# A nanobody against a Clostridium DUF1292 protein

Near the C-terminus of this DUF1292 domain-containing protein from Clostridium, a phenylalanine sits on a helix. Together with nearby leucine and isoleucine side chains, it offers a binder a hydrophobic patch, bordered by asparagines and acidic residues.

The target sequence: MNHSEFITVYNDAGKKVELELIDVVKLGSDEYVIAGPKDSNEAYAYKAVKRSASEVEYMSIGAGAEFNRVLEKFNSQDH

The starting binder, a 124-residue nanobody: QVQLVESGGGLVQAGGSLRLSCAASRRLDDRYTMAWFRQAPGKEREFVAKIRWSNGATTYGDSVKGRFTISRDKGKNTVYLQMDSLKPEDTAVYYCAAGKPLGNGLLPEQYVYWGQGTQVTVSS

Predicted starting complex, target first:
């Protein structure tokens, strides 16, 4: 039985929200989490941003080339 | 590679019902979303419904909400579209799609696997 993990991210409005972790995507040295609301059929990508030696925040990446690269990698991962 | 095969399309009178099926060629992991889109002649593909493979959560297009029901059977690797109260405006080729969309998942370009389509014709 798998436990759901939750992670706190900053949404597009800059507000902290708690989301269910779905997957992790790595592109070179950058790391992203895929997460969405519990019991939702939506999933969103957030970039891990190191703020200090012990603090990482997860930030919205918007649309554009970075988003498309994350989408492509997410779709290429099999589990 | 995932191959998707739709079935269940046909001719039906307005007010009638049809049930579409879409079988995937292999077991899908829980991160997938399955969706139905439709395309009438001369129009762009329109989102109809989607279901997240893991939890069964659904979303419907506004024009079909309350009339269509998407469901899945994970054991059979199959998604279904029950279409009730059909209208002539529902006439289209219906496509099954699968992918791992980001965002609301309503755009066709977010889906990587597509079936060949099945024709639904609703006569008045």
């Amino acid at each position: 039985m798998n436990h759901s993990e939750f992670i706190t991210v900053y949404n597009d409005a800059g507000k902290k929200v708690e989301l269910e972790l779905i997957d992790v995507v790595k592109l070179g040295s950058d790391e992203y989490v895929i997460a969405g609301p519990k019991d939702s059929n939506e999933a969103y990508a957030y970039k891990a941003v190191k703020r200090s030696a012990s603090e990482v925040e997860y930030m919205s990446i918007g649309a554009g080339a970075e988003f498309n690269r994350v989408l492509e990698k997410f779709n290429s991962q099999d589990h | 590679q995932v191959q998707l095969v739709e079935s269940g399309g046909g001719l039906v009178q307005a007010g009638g019902s049809l049930r579409l099926s879409c079988a995937a060629s292999r077991r899908l992991d829980d991160r997938y979303t399955m969706a139905w889109f439709r395309q009438a002649p001369g129009k762009e593909r329109e989102f109809v419904a989607k279901i997240r493979w893991s939890n069964g959560a659904t979303t419907y297009g506004d024009s079909v909400k309350g009339r269509f029901t998407i469901s899945r059977d994970k054991g059979k690797n199959t998604v279904y579209l029950q279409m009730d109260s059909l209208k002539p405006e529902d006439t289209a080729v219906y496509y099954c799609a699968a992918g791992k969309p980001l965002g609301n998942g309503l755009l066709p370009e977010q889906y990587v696997y597509w079936g060949q389509g099945t024709q639904v014709t609703v006569s008045s």

None of these nanobodies was made or assayed, so every structure and every effect on binding is a prediction. Residues are numbered sequentially along each chain, not by an antibody scheme.

In the starting model, the binder's CDR3 lay against the target helix carrying F67, L71, F74 and N75. CDR2 met the target's loop around N41, while CDR1 reached its I22, D23 and D78. Each variant made one substitution in the best design so far and was ranked against it.

## CDR1 and the target's tail

D29Y replaced a CDR1 aspartate that sat close to the like charge of the target's D78. The variant ranked lower. The tyrosine rested against D78, while the binder's R31 gained contact with the target's I22 and lost F74 and H79. That shift may have cost more than removing the repulsion saved.

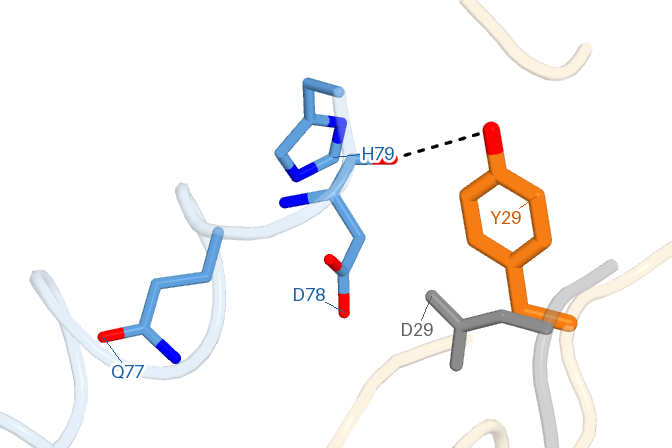
D29Y beside the target's Q77, D78 and H79, with the old side chain in gray, the new one in orange and target residues in blue. Throughout, dashed lines are the polar contacts of just the one model drawn; the text follows the consensus of the predictions, so the two can differ.

## CDR3 against the helix

The binder's G99, which only grazed the target's N75, became aspartate in G99D. This ranked far lower, and no reliable pose emerged. Glycine fits spaces and backbone angles that other residues cannot, and the loop may depend on that here.

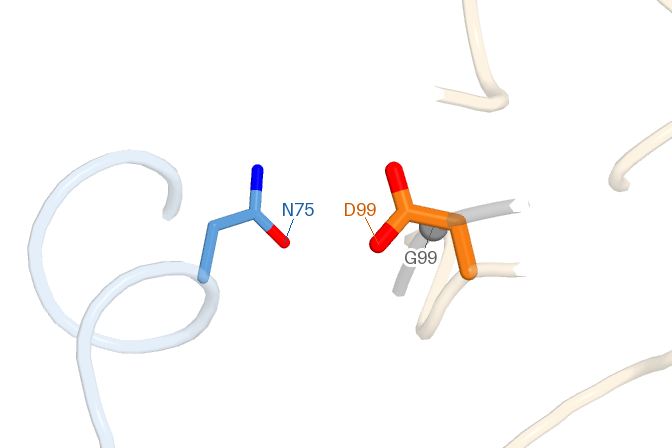
G99D with the target's N75.

P101I changed a CDR3 proline in light contact with the target's A43, L71 and F74. It ranked lower. Isoleucine still brushed A43 and F74 but no longer L71. Proline's ring restricts the backbone, so its value may lie in shaping the loop.

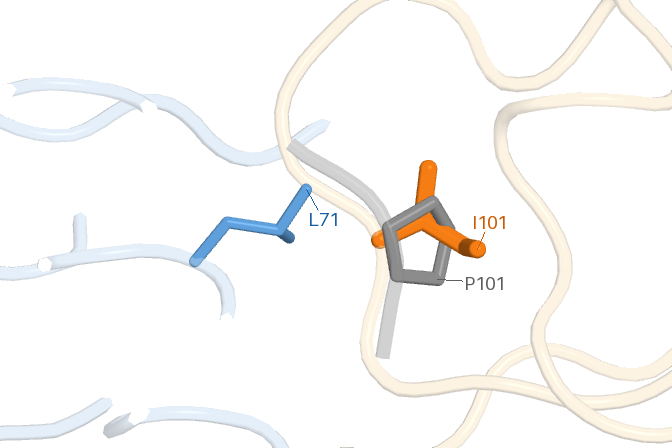
P101I with the target's L71.

Next door, the binder's L102 nestled among the target's I34, A43, Y44, F67, L71 and F74. With L102R, the design ranked far lower and could not be placed with confidence. These largely nonpolar surroundings probably offer little to compensate for burying a charge.

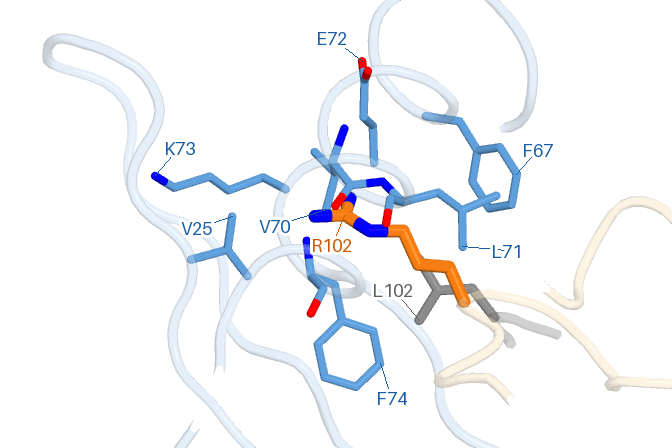
L102R laid onto the earlier design's pose, near the target's F67, V70, L71 and F74.

V112A shortened a valine near the end of CDR3 that leaned on the target's N75. The result ranked far lower, with no dependable pose. Alanine lacks two of valine's methyl groups, which may have been steadying this design against the helix.

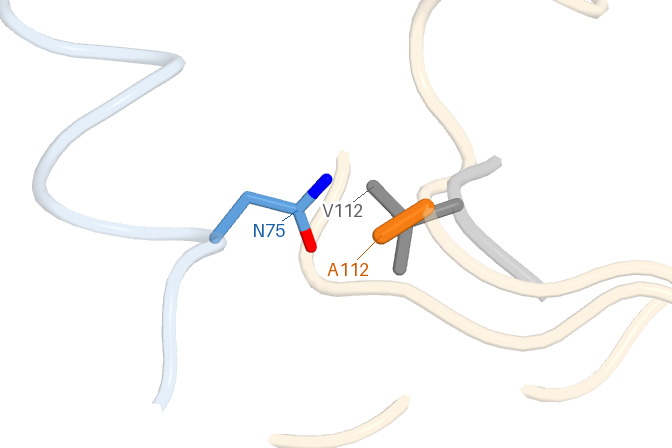
V112A with the target's N75.

## The N41 loop and the helix edge

In CDR2, A57 lay against the target's S40 and N41 and made a backbone hydrogen bond to N41. A57P ranked higher and became the best design so far. Proline lost that bond and only skimmed N41, but contacts shifted elsewhere. The binder's L102 added the target's V70 and its V112 added L71, while its R31 gave up a hydrogen bond to I22 and a salt bridge with D23. A stiffer CDR2 may have let CDR3 settle more fully onto the helix.

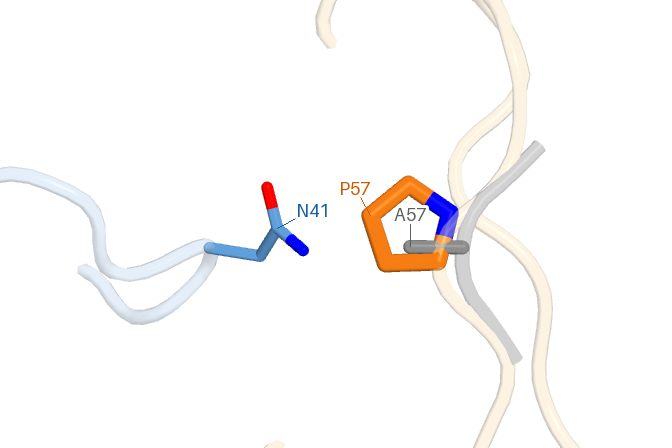
A57P near the target's N41, with the old binder laid onto the new pose.

V112A was then applied to this design, where the valine touched both L71 and N75 on the target. Again it ranked far lower. Alanine kept only a faint contact with N75, and the binder's K100 lost a hydrogen bond to the target's F74 backbone. The binder's R31 recovered its bonds to I22 and D23, suggesting that the nanobody had slipped back toward its earlier seating.

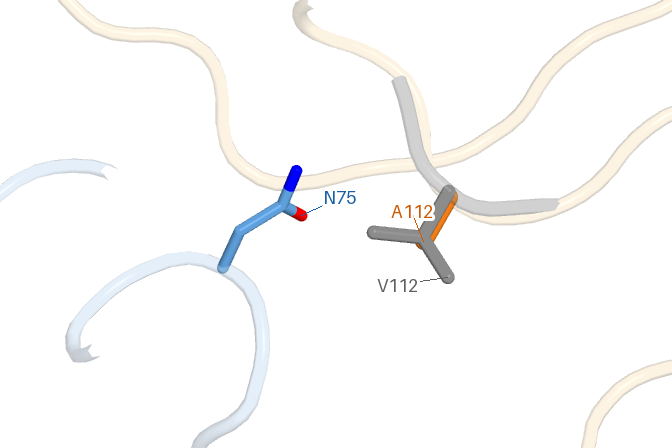
V112A near the target's N75, with the old binder laid onto the new pose.

R52L exchanged a CDR2 arginine whose only remaining contact was with the target's N41. It ranked higher and was carried forward alongside A57P. Leucine lay against N41 too, and the binder's R31 gained contact with the target's I22. The arginine had no salt bridge to lose, so a less flexible, uncharged side chain plausibly covered the same spot at lower cost.

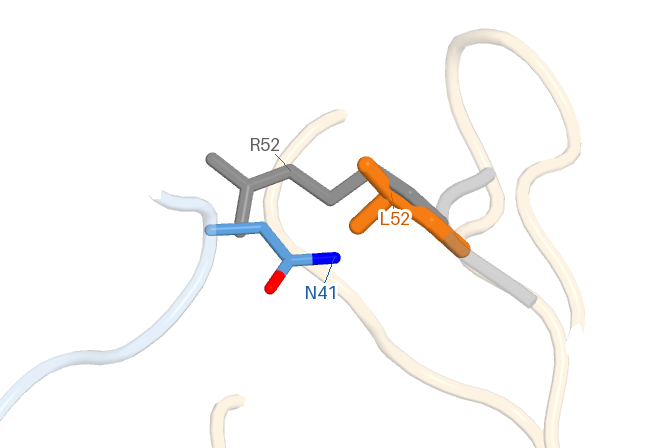
R52L with the target's N41.

## Around the hydrophobic patch

The binder's N104, in CDR3, made glancing contact with the target's E42 and Y44. N104H ranked far lower and left the pose uncertain. Such light contacts explain little, though the ring may have been too bulky for this part of the loop.

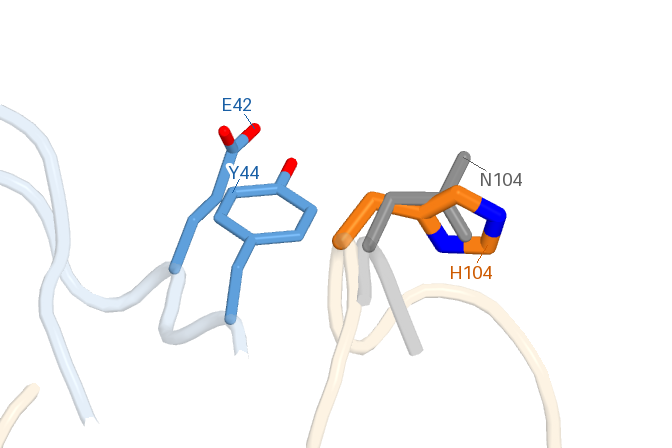
N104H with the target's E42 and Y44.

L102R was tried on the updated design, whose leucine now reached the target's A45 and V70 as well as its original partners. This variant also ranked far lower, without a credible pose. As before, the likely cause was a charged group in a hydrophobic pocket.

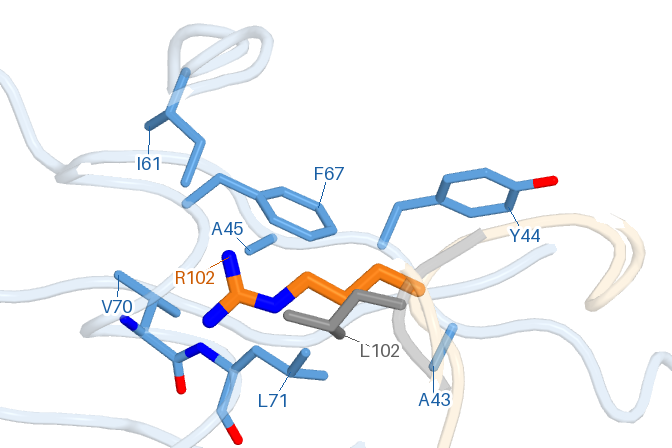
L102R laid onto the earlier design's pose, near the target's Y44, A45, F67, V70 and L71.

N104F put phenylalanine in place of the asparagine beside the target's E42 and Y44. It ranked far lower, and the modelling settled on no convincing arrangement. A polar ring and a nonpolar ring had now fared alike, which suggests a limit on size or a need for asparagine's ability to support tight turns.

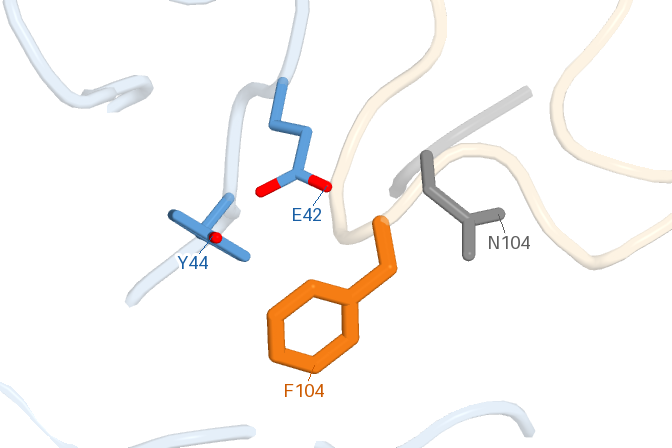
N104F with the target's E42 and Y44.

## CDR2 at N41

L52S swapped the binder's leucine, resting on the target's N41, for a small polar residue. The design ranked far lower. Serine formed a hydrogen bond to N41, but the binder's R26 lost its salt bridge with the target's D78, and its L102 lost A45. With leucine ahead of both arginine and serine, moderate nonpolar bulk seems to suit this position better than hydrogen bonding does.

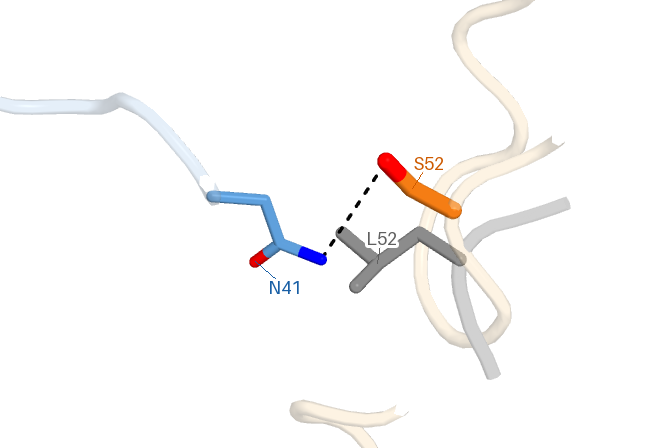
L52S with the target's N41.

## The rim of CDR3

The binder's E109 lay just within reach of the target's F67 and L71. Reversing its charge with E109R left the ranking about the same, and the glutamate was kept. Arginine reached the target's A63, while the binder's R31 lost I22. The sign of the charge apparently mattered little here.

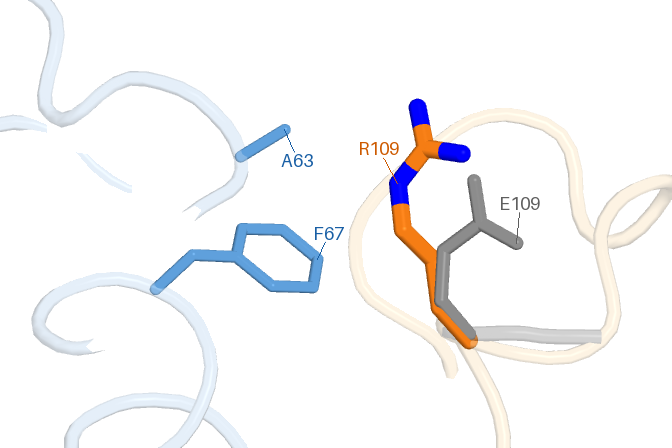
E109R with the target's A63 and F67.

E109I gave that same position, at the fringe of the target's F67 and L71, a hydrophobic side chain. This ranked far lower. Isoleucine found no lasting contact with the target. The position may prefer a long, polar residue that can face water, or isoleucine's branching next to the backbone may have strained the loop.

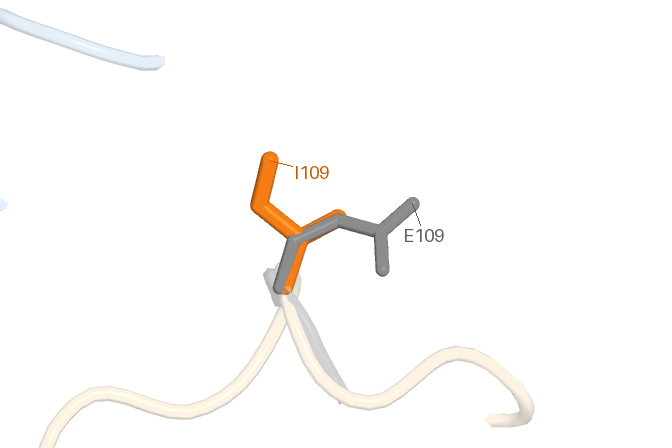
E109I, with the old binder laid onto the new pose and no target residue close enough to be drawn.

## CDR3 beside F74 and N75

The binder's K100 lay along the target's F74 and N75, hydrogen bonding to the F74 backbone and, through its own backbone, to N75. K100W ranked about level with it and was not adopted. Tryptophan spread across the target's I22, A43, F74 and H79, bonded to the N41 backbone and kept the bond to N75. In CDR1, however, R26 lost its salt bridge with the target's D78, and R31 traded I22 for a bond to N41. The gains and losses may have cancelled out.

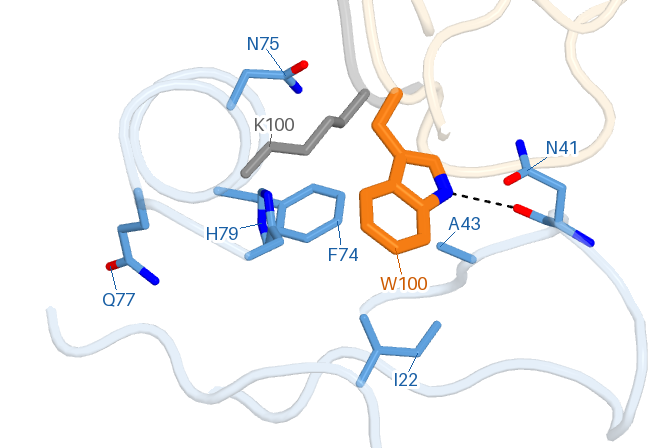
K100W among the target's I22, N41, A43, F74, N75 and H79.

K100R was a more conservative substitution of the lysine on the target's F74 and N75. The ranking was again essentially unchanged, so lysine stayed. Arginine kept contact with F74 and the backbone bond to N75, although the bond to the F74 backbone and the binder's R26 salt bridge were lost. All three residues at this position touched F74 and bonded to N75, which may be what counts most.

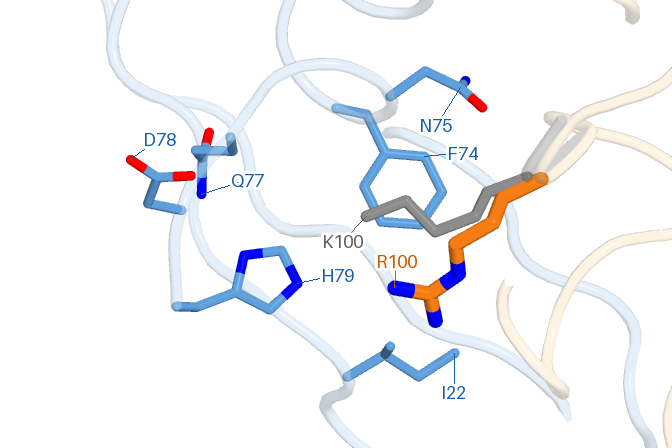
K100R near the target's I22, F74, N75 and D78.

G99T added a small, branched side chain where the binder's glycine skirted the target's N75. The variant ranked far lower. Threonine made a hydrogen bond to N75, while the binder's L102 lost the target's A45. Taken with G99D, this suggests that a side chain here disturbs the seating of CDR3, even when it finds a partner.

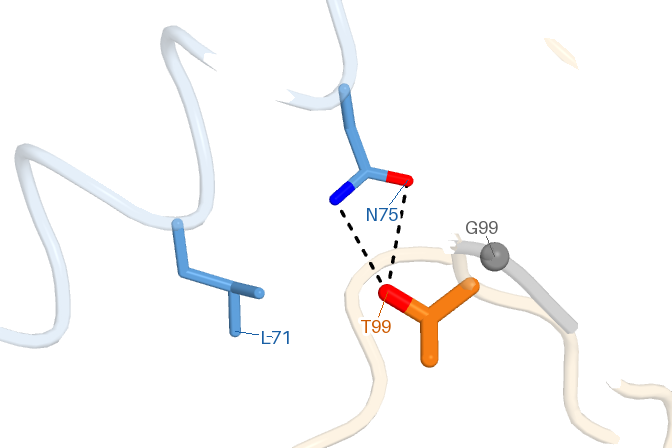
G99T with the target's L71 and N75.

V112A returned, now in the A57P/R52L design, where valine still met the target's L71 and N75. This time it ranked about the same, and valine was retained. Alanine held on to N75 but lost L71. The binder's Y113 picked up N75, including a hydrogen bond to its backbone, while its Y32 lost the target's D78 and its R31 lost I22. Y113 may have compensated for the smaller side chain, though the contacts do not show why that happened only in this background.

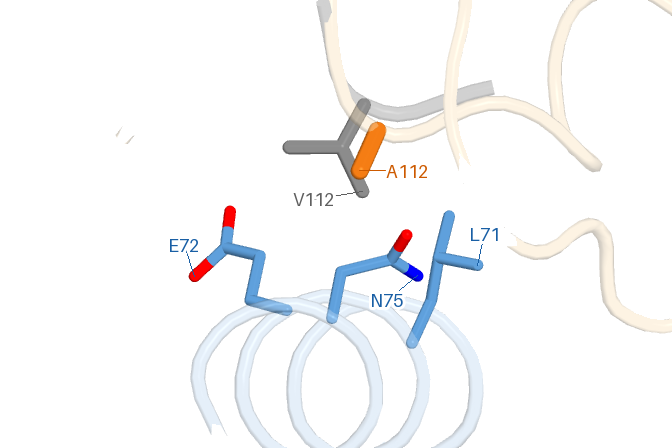
V112A with the target's L71, E72 and N75.

Y111N replaced a CDR3 tyrosine that made only slight contact with the target's L71. It ranked far lower, with no trustworthy pose. So small a contact hardly accounts for that, and the ring may instead have been supporting CDR3 from within the nanobody.

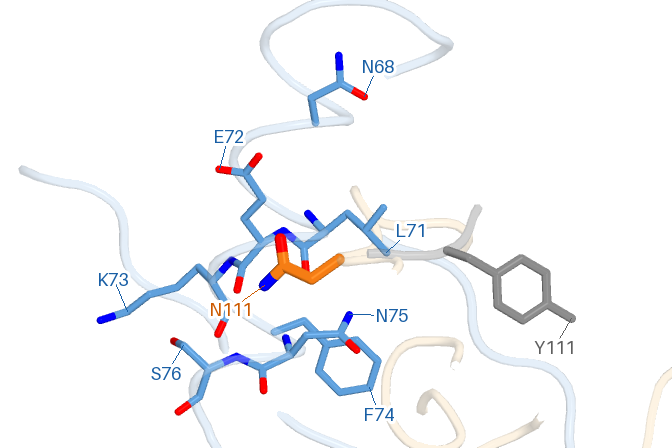
Y111N laid onto the earlier design's pose, near the target's N68, L71, E72 and N75.

## The resulting complex

The best design overall was A57P/R52L. It ranked far higher than the starting nanobody, and its interface was predicted with confidence.

Its sequence: QVQLVESGGGLVQAGGSLRLSCAASRRLDDRYTMAWFRQAPGKEREFVAKILWSNGPTTYGDSVKGRFTISRDKGKNTVYLQMDSLKPEDTAVYYCAAGKPLGNGLLPEQYVYWGQGTQVTVSS

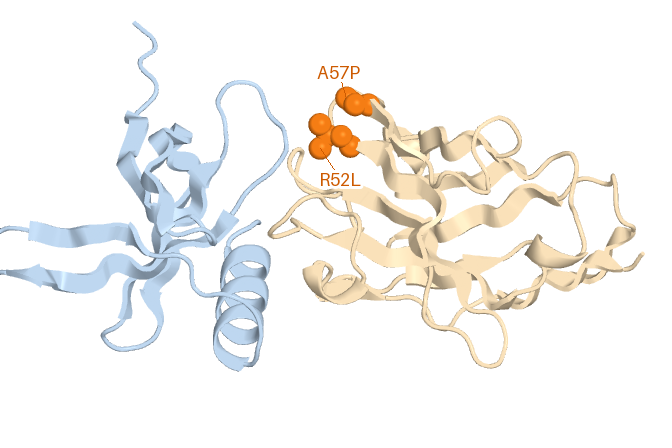
The whole final complex, with the target in pale blue, the binder in pale orange and the side chains changed by A57P/R52L as orange spheres.

## What this target wants from a binder

The predictions favor a hydrophobic side chain at the centre of the interface. The binder's L102 filled the pocket formed by the target's I34, A43, Y44, A45, F67, V70, L71 and F74, while its G103 made a backbone-to-backbone hydrogen bond with A43. Along the target's helix, binder position 100 accepted lysine, arginine or tryptophan, each touching F74 and bonding to N75. Valine was the safer choice at binder position 112, against L71 and N75, since alanine matched it only in the A57P/R52L background.

In CDR2, the models favor leucine at 52 against the target's N41, and proline at 57. In CDR1, R26 and Y32 engaged the target's D78 and R31 touched I22, though none of these was substituted. The binder's G99, P101, N104 and Y111 are best kept despite their light contacts, probably because they shape CDR3, and its position 109 took a long side chain of either charge.

The predictions argue against arginine in the central pocket and, elsewhere on the binder, against side chains at 99, rings at 104, isoleucine at 109 and serine at 52. They also caution against judging a substitution by one contact: new hydrogen bonds to the target's N41 or N75, and the removal of a like charge beside its D78, all appeared in variants that ranked lower.